Biochemist: The target is a bacterial protein of the DUF2835 family, possibly one domain of it, and the binder is an antibody Fv.

The target sequence: MKEFEFSLKIKPDAWLEYYRSPQSTVVATTVHGKRVRFSARHLVPHVTRDGILGTFVLTIDYNNDFVSLMRKR

The starting design: VH: EVQLLESGGGLVQPGGSLRLSCAASGLNDILDYYTWVRQAPGKGLEWVSGIIDLGSRTYYADSVKGRFTISRDNSKNTLYLQMNSLRAEDTAVYYCAKIHLRDGSRVYWGQGTLVTVSS VL: DIQMTQSPSSLSASVGDRVTITCRSSQGISKYLAWYQQKPEKAPQSLIYAASNLHSGVPSRFSGSGSGTDFTLTISNLQPEDFATYYCQQVTLGPQTFGGGTKVEIK

Co-folded model of the target and the binder:
Amino acid sequence: MKEFEFSLKIKPDAWLEYYRSPQSTVVATTVHGKRVRFSARHLVPHVTRDGILGTFVLTIDYNNDFVSLMRKR
Amino acid sequence: EVQLLESGGGLVQPGGSLRLSCAASGLNDILDYYTWVRQAPGKGLEWVSGIIDLGSRTYYADSVKGRFTISRDNSKNTLYLQMNSLRAEDTAVYYCAKIHLRDGSRVYWGQGTLVTVSS
Amino acid sequence: DIQMTQSPSSLSASVGDRVTITCRSSQGISKYLAWYQQKPEKAPQSLIYAASNLHSGVPSRFSGSGSGTDFTLTISNLQPEDFATYYCQQVTLGPQTFGGGTKVEIK
């Protein structure tokens, strides 16, 4: 399993634009400077009235398939 | 259970105005997407307009832009469609529908209200 | 706008048959596709959401598949109550579009 930690600050309007795209993805920069890309659909459980705001850990398996996206703080 | 009930349909002359209402039951989610869908006699389904609470966004079909306005009163849990400059081709049964985007986009339908635009 | 091409426009089948209805979108829509059943003079009723998930209370003889641009509704073991018109809809934030419908008639 690989884990990537990053912070996101996506305002409501900006989040809706990601979600409207048929291939909607998010690009985040990890705490170590690496860029990761994943489907915006994995952020849906974390959406609040403020959009997406917090620090998250993305977990992928050895085939680079999505396992989880969890709020850290 | 989600329940949607439309009202406000009727007979109106071309050029006239009409406001439809849709009373919704249940708790709201910021990712609830409320829509109006219409069906002309003997025809298929046509999406008309949508509104989502997150970001306060509204969307319209090209055929109704500038003439119809979707709005929502969250305190009354009621969806509205203000229809102005009505034309004969706007004659249809109008359905209210709710799409719950958070749970994979389950769709819930109302029962419809008839709008007839005729001189 | 995303165009939805639904086929066939009508079909005839016997009770017990397996029937297949297709929808194709002009652009990728991931799994944001719903299937509805509509009987004459009635409101549409939800069958499938997110391309493949059964709506509550829908018999298991209904199934949906597909992702991206090509989607299929399958009715196994067709029953007399399945005589209706079926619609697909892309349910991205909008503008949304419906397929043209498929009328299923019993022979």
């Amino acid at each position: 399993m690989k884990e990537f930690e990053f912070s996101l600050k996506i305002k409501p309007d900006a989040w809706l634009e990601y979600y409207r795209s048929p291939q909607s993805t998010v690009v985040a920069t990890t705490v170590h400077g690496k860029r990761v890309r994943f489907s915006a659909r994995h952020l849906v459980p974390h959406v609040t009235r403020d959009g997406i705001l917090g620090t998250f850990v993305l977990t992928i398996d050895y085939n680079n398939d999505f396992v989880s996206l969890m709020r850290k703080r | 259970e989600v329940q949607l009930l439309e009202s406000g349909g009727g007979l109106v002359q071309p050029g006239g105005s009409l406001r439809l209402s849709c009373a919704a039951s249940g708790l709201n989610d910021i990712l609830d997407y409320y829509t109006w869908v219409r069906q002309a006699p003997g025809k298929g389904l046509e999406w008309v307009s949508g509104i989502i609470d997150l970001g306060s966004r509204t969307y319209y079909a090209d055929s109704v832009k500038g003439r119809f306005t979707i709005s929502r009163d969250n305190s009354k849990n009621t969806l509205y469609l203000q229809m102005n400059s009505l034309r004969a081709e706007d004659t249809a049964v109008y359905y209210c529908a709710k799409i719950h985007l958070r749970d994979g986009s389950r769709v819930y339908w109302g029962q419809g209200t008839l709008v007839t635009v005729s001189s | 706008d995303i165009q939805m091409t639904q086929s066939p426009s009508s079909l005839s089948a016997s009770v017990g048959d397996r029937v297949t209805i297709t929808c194709r979108s002009s652009q990728g829509i991931s799994k944001y596709l719903a299937w509805y059943q509509q009987k004459p003079e009635k409101a549409p009723q939800s069958l499938i959401y997110a391309a493949s998930n059964l709506h509550s209370g829908v018999p298991s003889r209904f199934s949906g598949s597909g992702s991206g641009t090509d989607f299929t509704l399958t009715i196994s073991n067709l029953q007399p109550e399945d005589f209706a018109t079926y619609y697909c809809q892309q349910v991205t934030l909008g503008p949304q579009t419906f397929g043209g419908g498929t009328k299923v008639e019993i022979k």

Where does the antibody sit?

Structural biologist: On two helical patches, around target Leu16 and Val44, and the loops beside them. Numbering runs sequentially along each chain, without an antibody scheme. All structures and binding effects here are computed, and none is measured.

Heavy Ile30 and Leu31 lie against target Val47, heavy Leu54 against Leu16, and heavy Leu101 and light Tyr32 against Tyr19. Heavy Asp53 and Arg57 form salt bridges with target Arg49 and Asp13, respectively. Each step is compared with the parent, the best design so far.

Biochemist: What does heavy D53E do in CDR-H2?

Structural biologist: Predicted binding is about the same. Glutamate keeps the salt bridge to target Arg49, so either acid seems to reach. Contacts added elsewhere, including a hydrogen bond from light Tyr32 to target Tyr18, bring no net gain, and the parent stays.

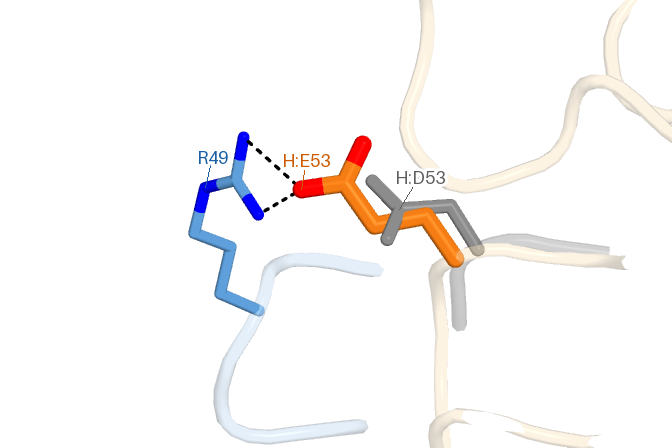
Heavy D53E beside target Arg49, with the old side chain gray, the new one orange and target residues blue. The close-ups each come from a single predicted structure, whose polar contacts are dashed; the text goes by what most predictions agree on, which may be fewer bonds.

Biochemist: And heavy L54D, next door?

Structural biologist: It is expected to reduce affinity sharply, and the antibody can no longer be placed reliably. Leucine rests against target Pro12, Leu16 and Arg49. Aspartate probably gives up that nonpolar contact while putting a charge where water is scarce. Leucine stays.

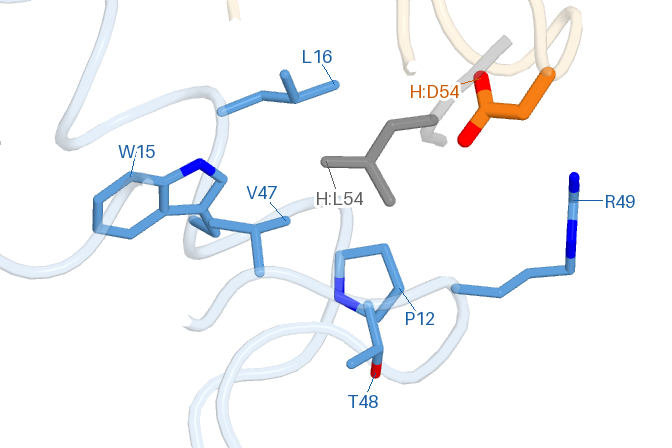
Heavy L54D laid onto the parent's pose, among target Pro12, Trp15, Leu16 and Val47 to Arg49.

Biochemist: What about heavy G55S and S105D together with light L93Y?

Structural biologist: Predicted affinity hardly moves. Heavy Asp105 in CDR-H3 gains a hydrogen bond to target Tyr19 and a salt bridge to Arg41, while heavy Ser55 remains peripheral. In CDR-L3, light Tyr93 only grazes the target where leucine lay against Leu16 and Arg20. The heavy Asp53 salt bridge also disappears. Gains and losses may cancel, and none of these changes is kept.

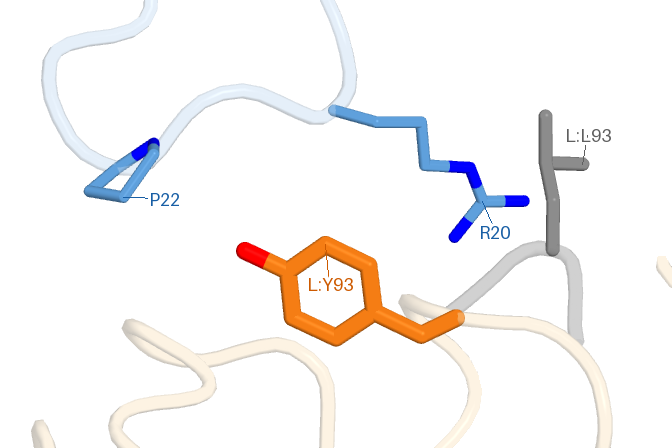
Light L93Y near target Arg20 and Pro22, with the old binder laid onto the new pose.

Biochemist: How does heavy L101I fare in CDR-H3?

Structural biologist: It is predicted to bind more tightly and becomes the parent. Both isomers contact target Tyr19. Heavy Leu31 and Leu54 now reach target Trp15 and light Tyr32 reaches Pro22, although heavy Ile52 loses Leu16. Isoleucine branches closer to the backbone, which may seat the surrounding loops better.

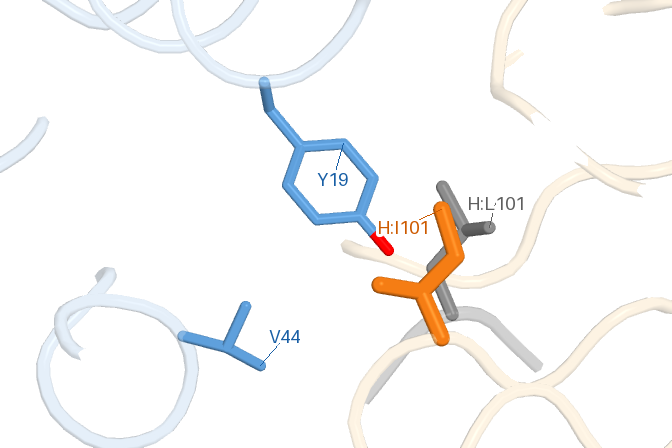
Heavy L101I with target Tyr19 and Val44.

Biochemist: And light I29V in CDR-L1?

Structural biologist: It is computed to be neutral. Either side chain just brushes target Pro22, so removing a methyl group probably matters little. Heavy Tyr59 loses contact with target Arg20 at no evident cost. The parent is unchanged.

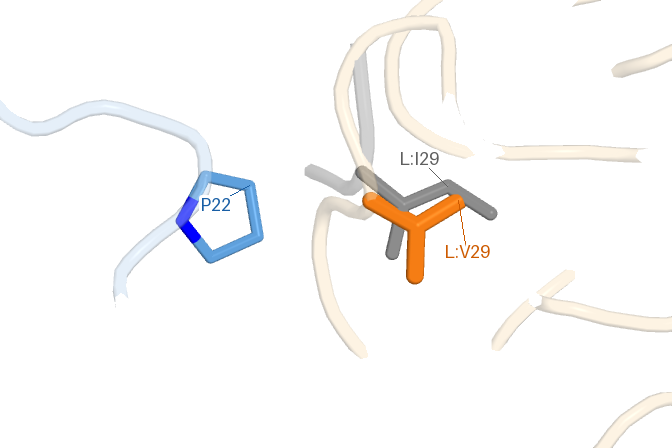
Light I29V near target Pro22.

Biochemist: What happens with heavy D53N?

Structural biologist: Predicted binding stays level. In this parent the aspartate has no persistent target contact, and neither does asparagine. The negative charge appears dispensable here, but the change offers nothing and is dropped.

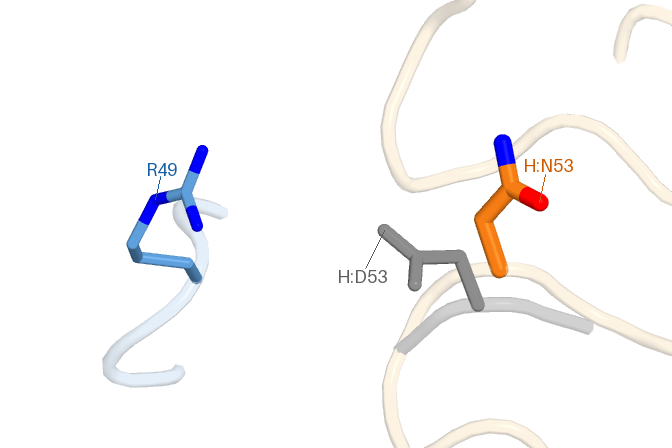
Heavy D53N and target Arg49.

Biochemist: And heavy Y59I, further along CDR-H2?

Structural biologist: Affinity is expected to be much the same. Tyrosine leans on target Arg20, whereas isoleucine makes no lasting contact. Heavy Ile52 regains target Leu16, and heavy Arg57 comes close to the like charge of Arg20. The ring seems to contribute little overall, though the parent keeps it.

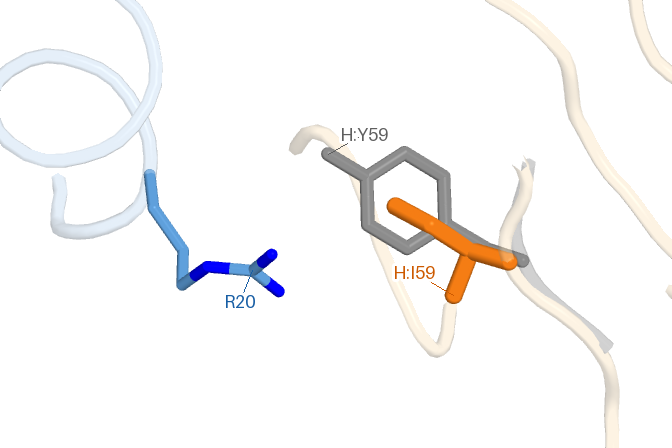
Heavy Y59I beside target Arg20.

Biochemist: What does light Y32M do in CDR-L1?

Structural biologist: Predicted affinity rises, and methionine is carried forward. It touches target Tyr19 and Pro22 just as tyrosine does, and heavy Leu54 loses Trp15, so the contacts don't explain the gain. A flexible chain might fit between those rings more comfortably.

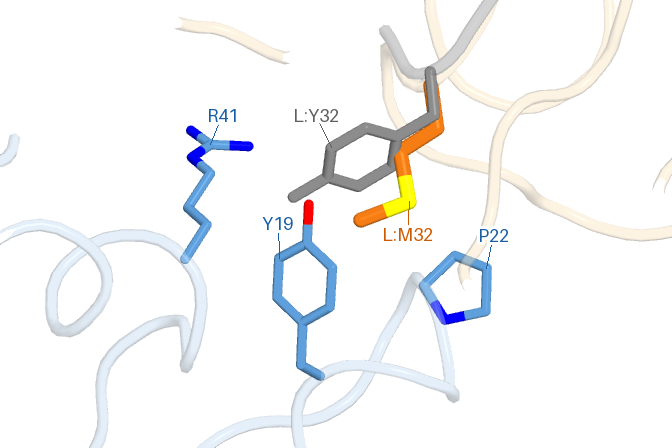
Light Y32M with target Tyr19, Pro22 and Arg41.

Biochemist: What if heavy I101L restores the leucine?

Structural biologist: That is computed to be unfavorable, so isoleucine stays. In this parent it contacts both target Tyr19 and Val44, while leucine touches only Tyr19. The comparison favors isoleucine in both directions, suggesting that shape matters even between equally sized hydrophobic residues.

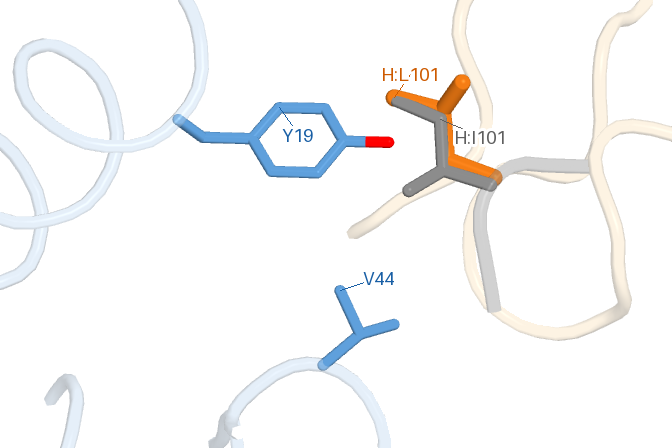
Heavy I101L with target Tyr19 and Val44.

Biochemist: How about heavy R102K with light M32Y and T92G?

Structural biologist: Predicted binding is far weaker, and the set is discarded. In CDR-H3, heavy Arg102 hydrogen-bonds to the backbone of target Val44 and Val47; lysine merely lies against Val44. Light Tyr32 engages target Arg41 instead of Tyr19 and Pro22, and light Gly92 gives up threonine's contact with Pro22. Each could contribute, and this step cannot separate them.

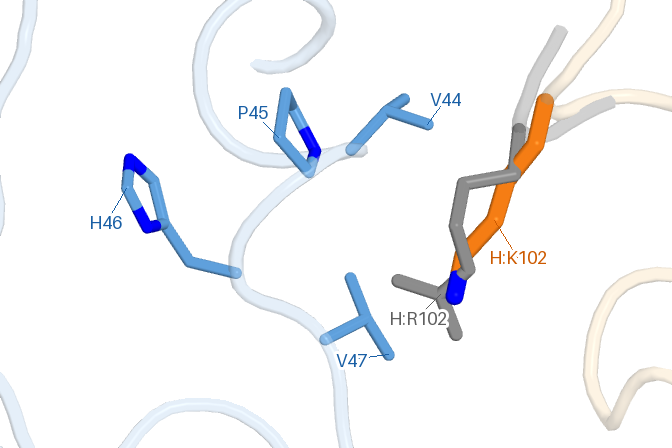
Heavy R102K beside target Val44, Pro45, His46 and Val47.

Biochemist: And heavy S105N?

Structural biologist: It leaves predicted affinity about where it is. Serine skims target Tyr19, and asparagine hydrogen-bonds to it. That bond may only replace one with water, and the parent stands.

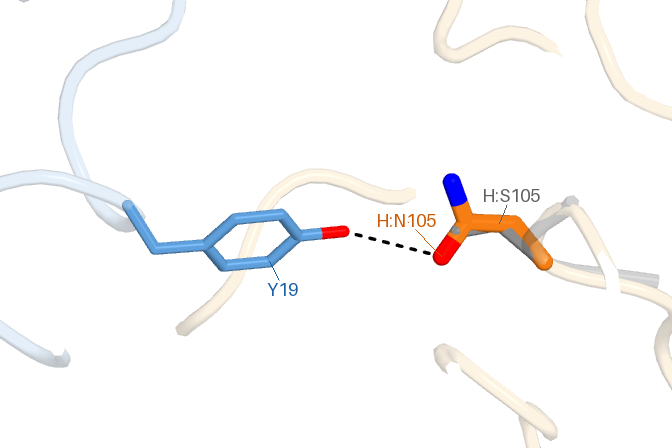
Heavy S105N near target Tyr19.

Biochemist: What about heavy G55S alone?

Structural biologist: Its computed effect is negligible. Glycine and serine both sit at the fringe of target Asp13 and Leu16, apparently with room for either. Heavy Ile52 picks up target Leu16 and heavy Arg57 picks up Glu17, without net benefit. Glycine stays.

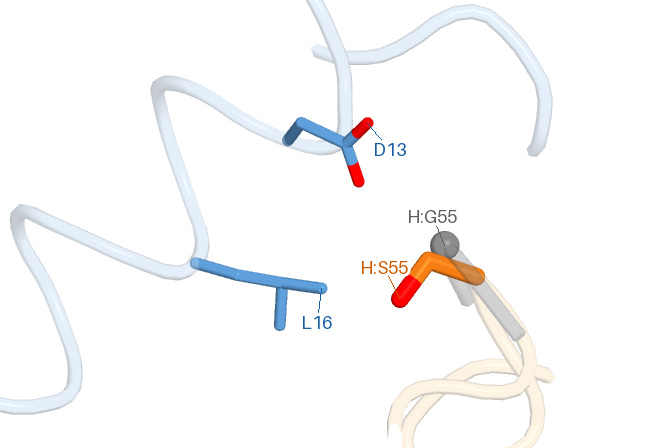
Heavy G55S near target Asp13 and Leu16.

Biochemist: And light L93Q?

Structural biologist: Predicted affinity falls steeply, with no dependable binding pose, so leucine is retained. Here it lies against target Tyr19 and Arg20. A polar amide probably substitutes poorly against a ring and the hydrocarbon part of an arginine. Tyrosine, tolerated earlier alongside other changes, at least offers a broad nonpolar face.

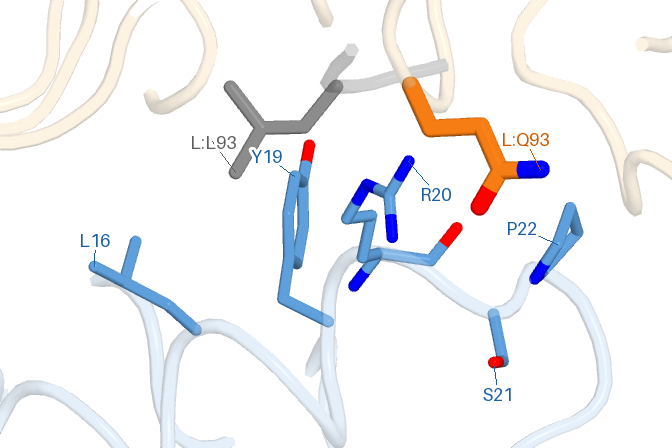
Light L93Q laid onto the parent's pose, near target Leu16 and Tyr19 to Pro22.

Biochemist: What do heavy I30F and L31V do with light G94N?

Structural biologist: That design is predicted to bind much more weakly and is set aside. In the parent's CDR-H1, heavy Ile30 covers target Val47, Thr48 and Arg49, and heavy Leu31 meets Trp15 and Val47. Light Gly94 only skims target Arg20. Enlarging one hydrophobic residue and shortening its neighbor could spoil the fit, or the light loop may need glycine's flexibility. The variant's placement is too uncertain to tell.

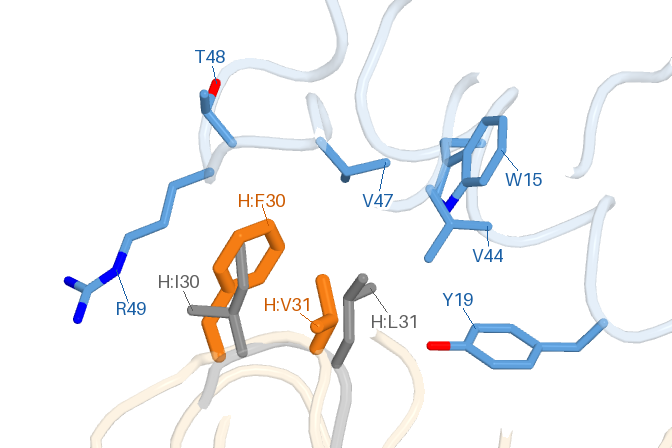
Heavy I30F and L31V with target Trp15, Tyr19, Val44 and Val47 to Arg49.

Biochemist: And light G28N, S30D and T92I together?

Structural biologist: They are expected to enhance affinity, and all three enter the parent. Light Gly28 and Ser30 in CDR-L1 scarcely reach the target; now Asn28 rests on target Gln23, and Asp30 forms a salt bridge with Arg41. In CDR-L3, Ile92 keeps threonine's contact with target Pro22 and adds Arg20. Heavy Leu54 regains target Trp15, while light Met32 loses Tyr19. Charge pairing and added nonpolar contact are both plausible causes, but the credit belongs to the group.

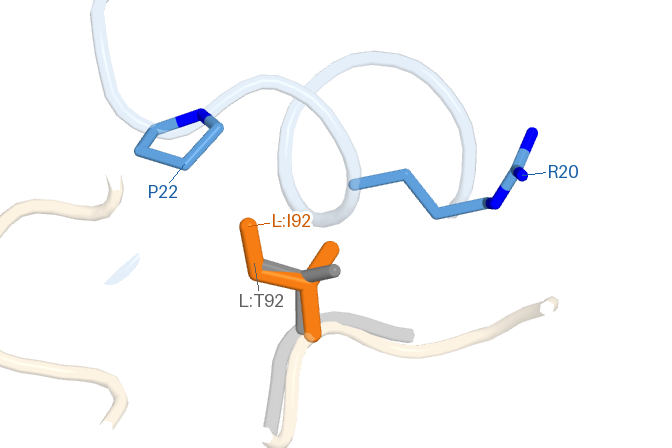
Light T92I with target Arg20 and Pro22.

Biochemist: What does heavy D53R do?

Structural biologist: Predicted binding is weaker, so aspartate stays. It pairs with target Arg49 in this parent, whereas arginine finds no stable partner. Since glutamate and neutral asparagine are tolerated in earlier parents, the trouble is probably bulk and positive charge near Arg49, more than the lost salt bridge.

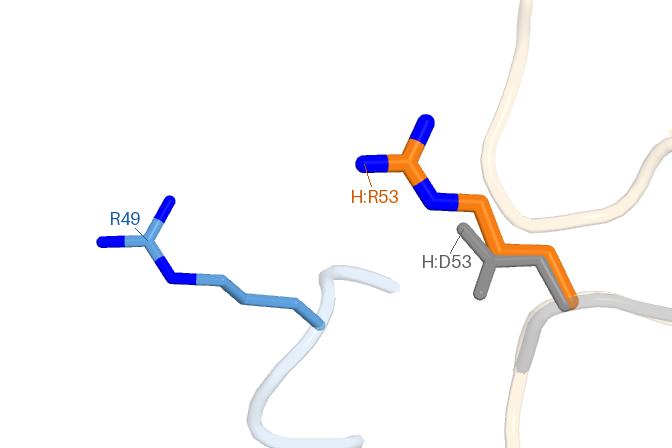
Heavy D53R and target Arg49.

Biochemist: And heavy R102K by itself?

Structural biologist: It is expected to reduce affinity, and arginine is kept. Lysine still touches target Val44 but loses the hydrogen bonds to the backbone of Val44, Pro45 and Val47. Charge alone seems insufficient: arginine's flat guanidinium group can donate to several carbonyls in a way lysine apparently cannot match here.

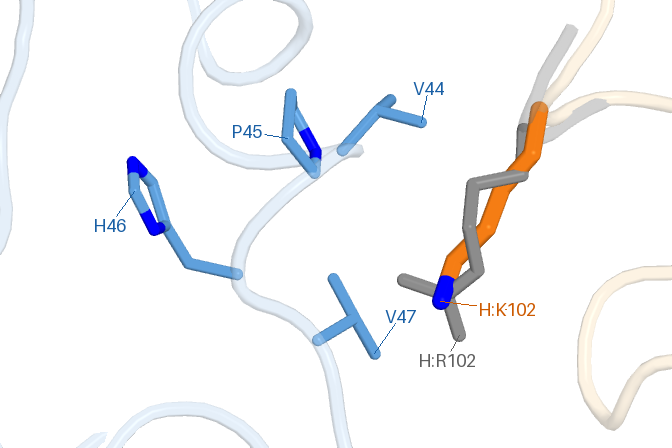
Heavy R102K with target Val44, Pro45, His46 and Val47.

Biochemist: What about light N28H?

Structural biologist: Predicted binding is essentially unaltered. Histidine rests on target Gln23 as asparagine does, suggesting that this edge accepts either shape. The parent stays.

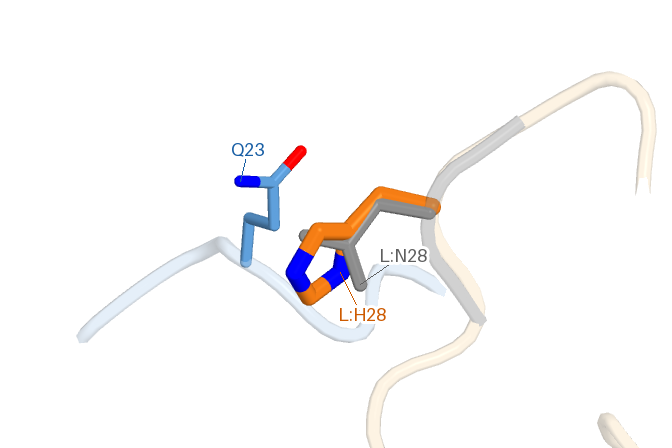
Light N28H beside target Gln23.

Biochemist: Which design comes out best overall?

Structural biologist: The one with heavy L101I and light G28N, S30D, Y32M and T92I. It is predicted to bind far more tightly than the start, with a confidently modelled interface.

Its sequence: VH: EVQLLESGGGLVQPGGSLRLSCAASGLNDILDYYTWVRQAPGKGLEWVSGIIDLGSRTYYADSVKGRFTISRDNSKNTLYLQMNSLRAEDTAVYYCAKIHIRDGSRVYWGQGTLVTVSS VL: DIQMTQSPSSLSASVGDRVTITCRSSQNIDKMLAWYQQKPEKAPQSLIYAASNLHSGVPSRFSGSGSGTDFTLTISNLQPEDFATYYCQQVILGPQTFGGGTKVEIK

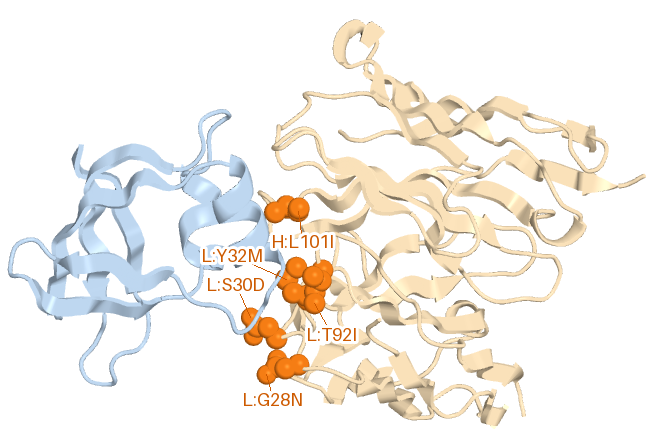
The final complex, with the target pale blue, the binder pale orange and side chains that differ from the start as orange spheres.

Biochemist: So what does this target want from a binder?

Structural biologist: The predictions favor aliphatic side chains over its nonpolar surface: heavy Leu54 against target Pro12, Trp15 and Leu16, heavy Ile101 against Tyr19, and light Leu93 against Tyr19 and Arg20. They also prefer methionine to tyrosine at light 32. Heavy Ile30 and Leu31 cover the Val47 region, although their individual importance is unresolved.

Among polar contacts, they favor arginine at heavy 102, facing the target backbone from Val44 to Val47. Light Asp30 opposite target Arg41 and light Ile92 over Arg20 and Pro22 are favored as a set with light Asn28. Heavy Arg57 pairs with target Asp13 and Glu17, but is never varied. Heavy 55, 59 and 105 and light 28 and 29 tolerate the substitutions tried.

The predictions argue against aspartate at heavy 54, glutamine at light 93, leucine at heavy 101, lysine at heavy 102, and arginine at heavy 53, where an acid or a neutral amide better suits the neighborhood of target Arg49.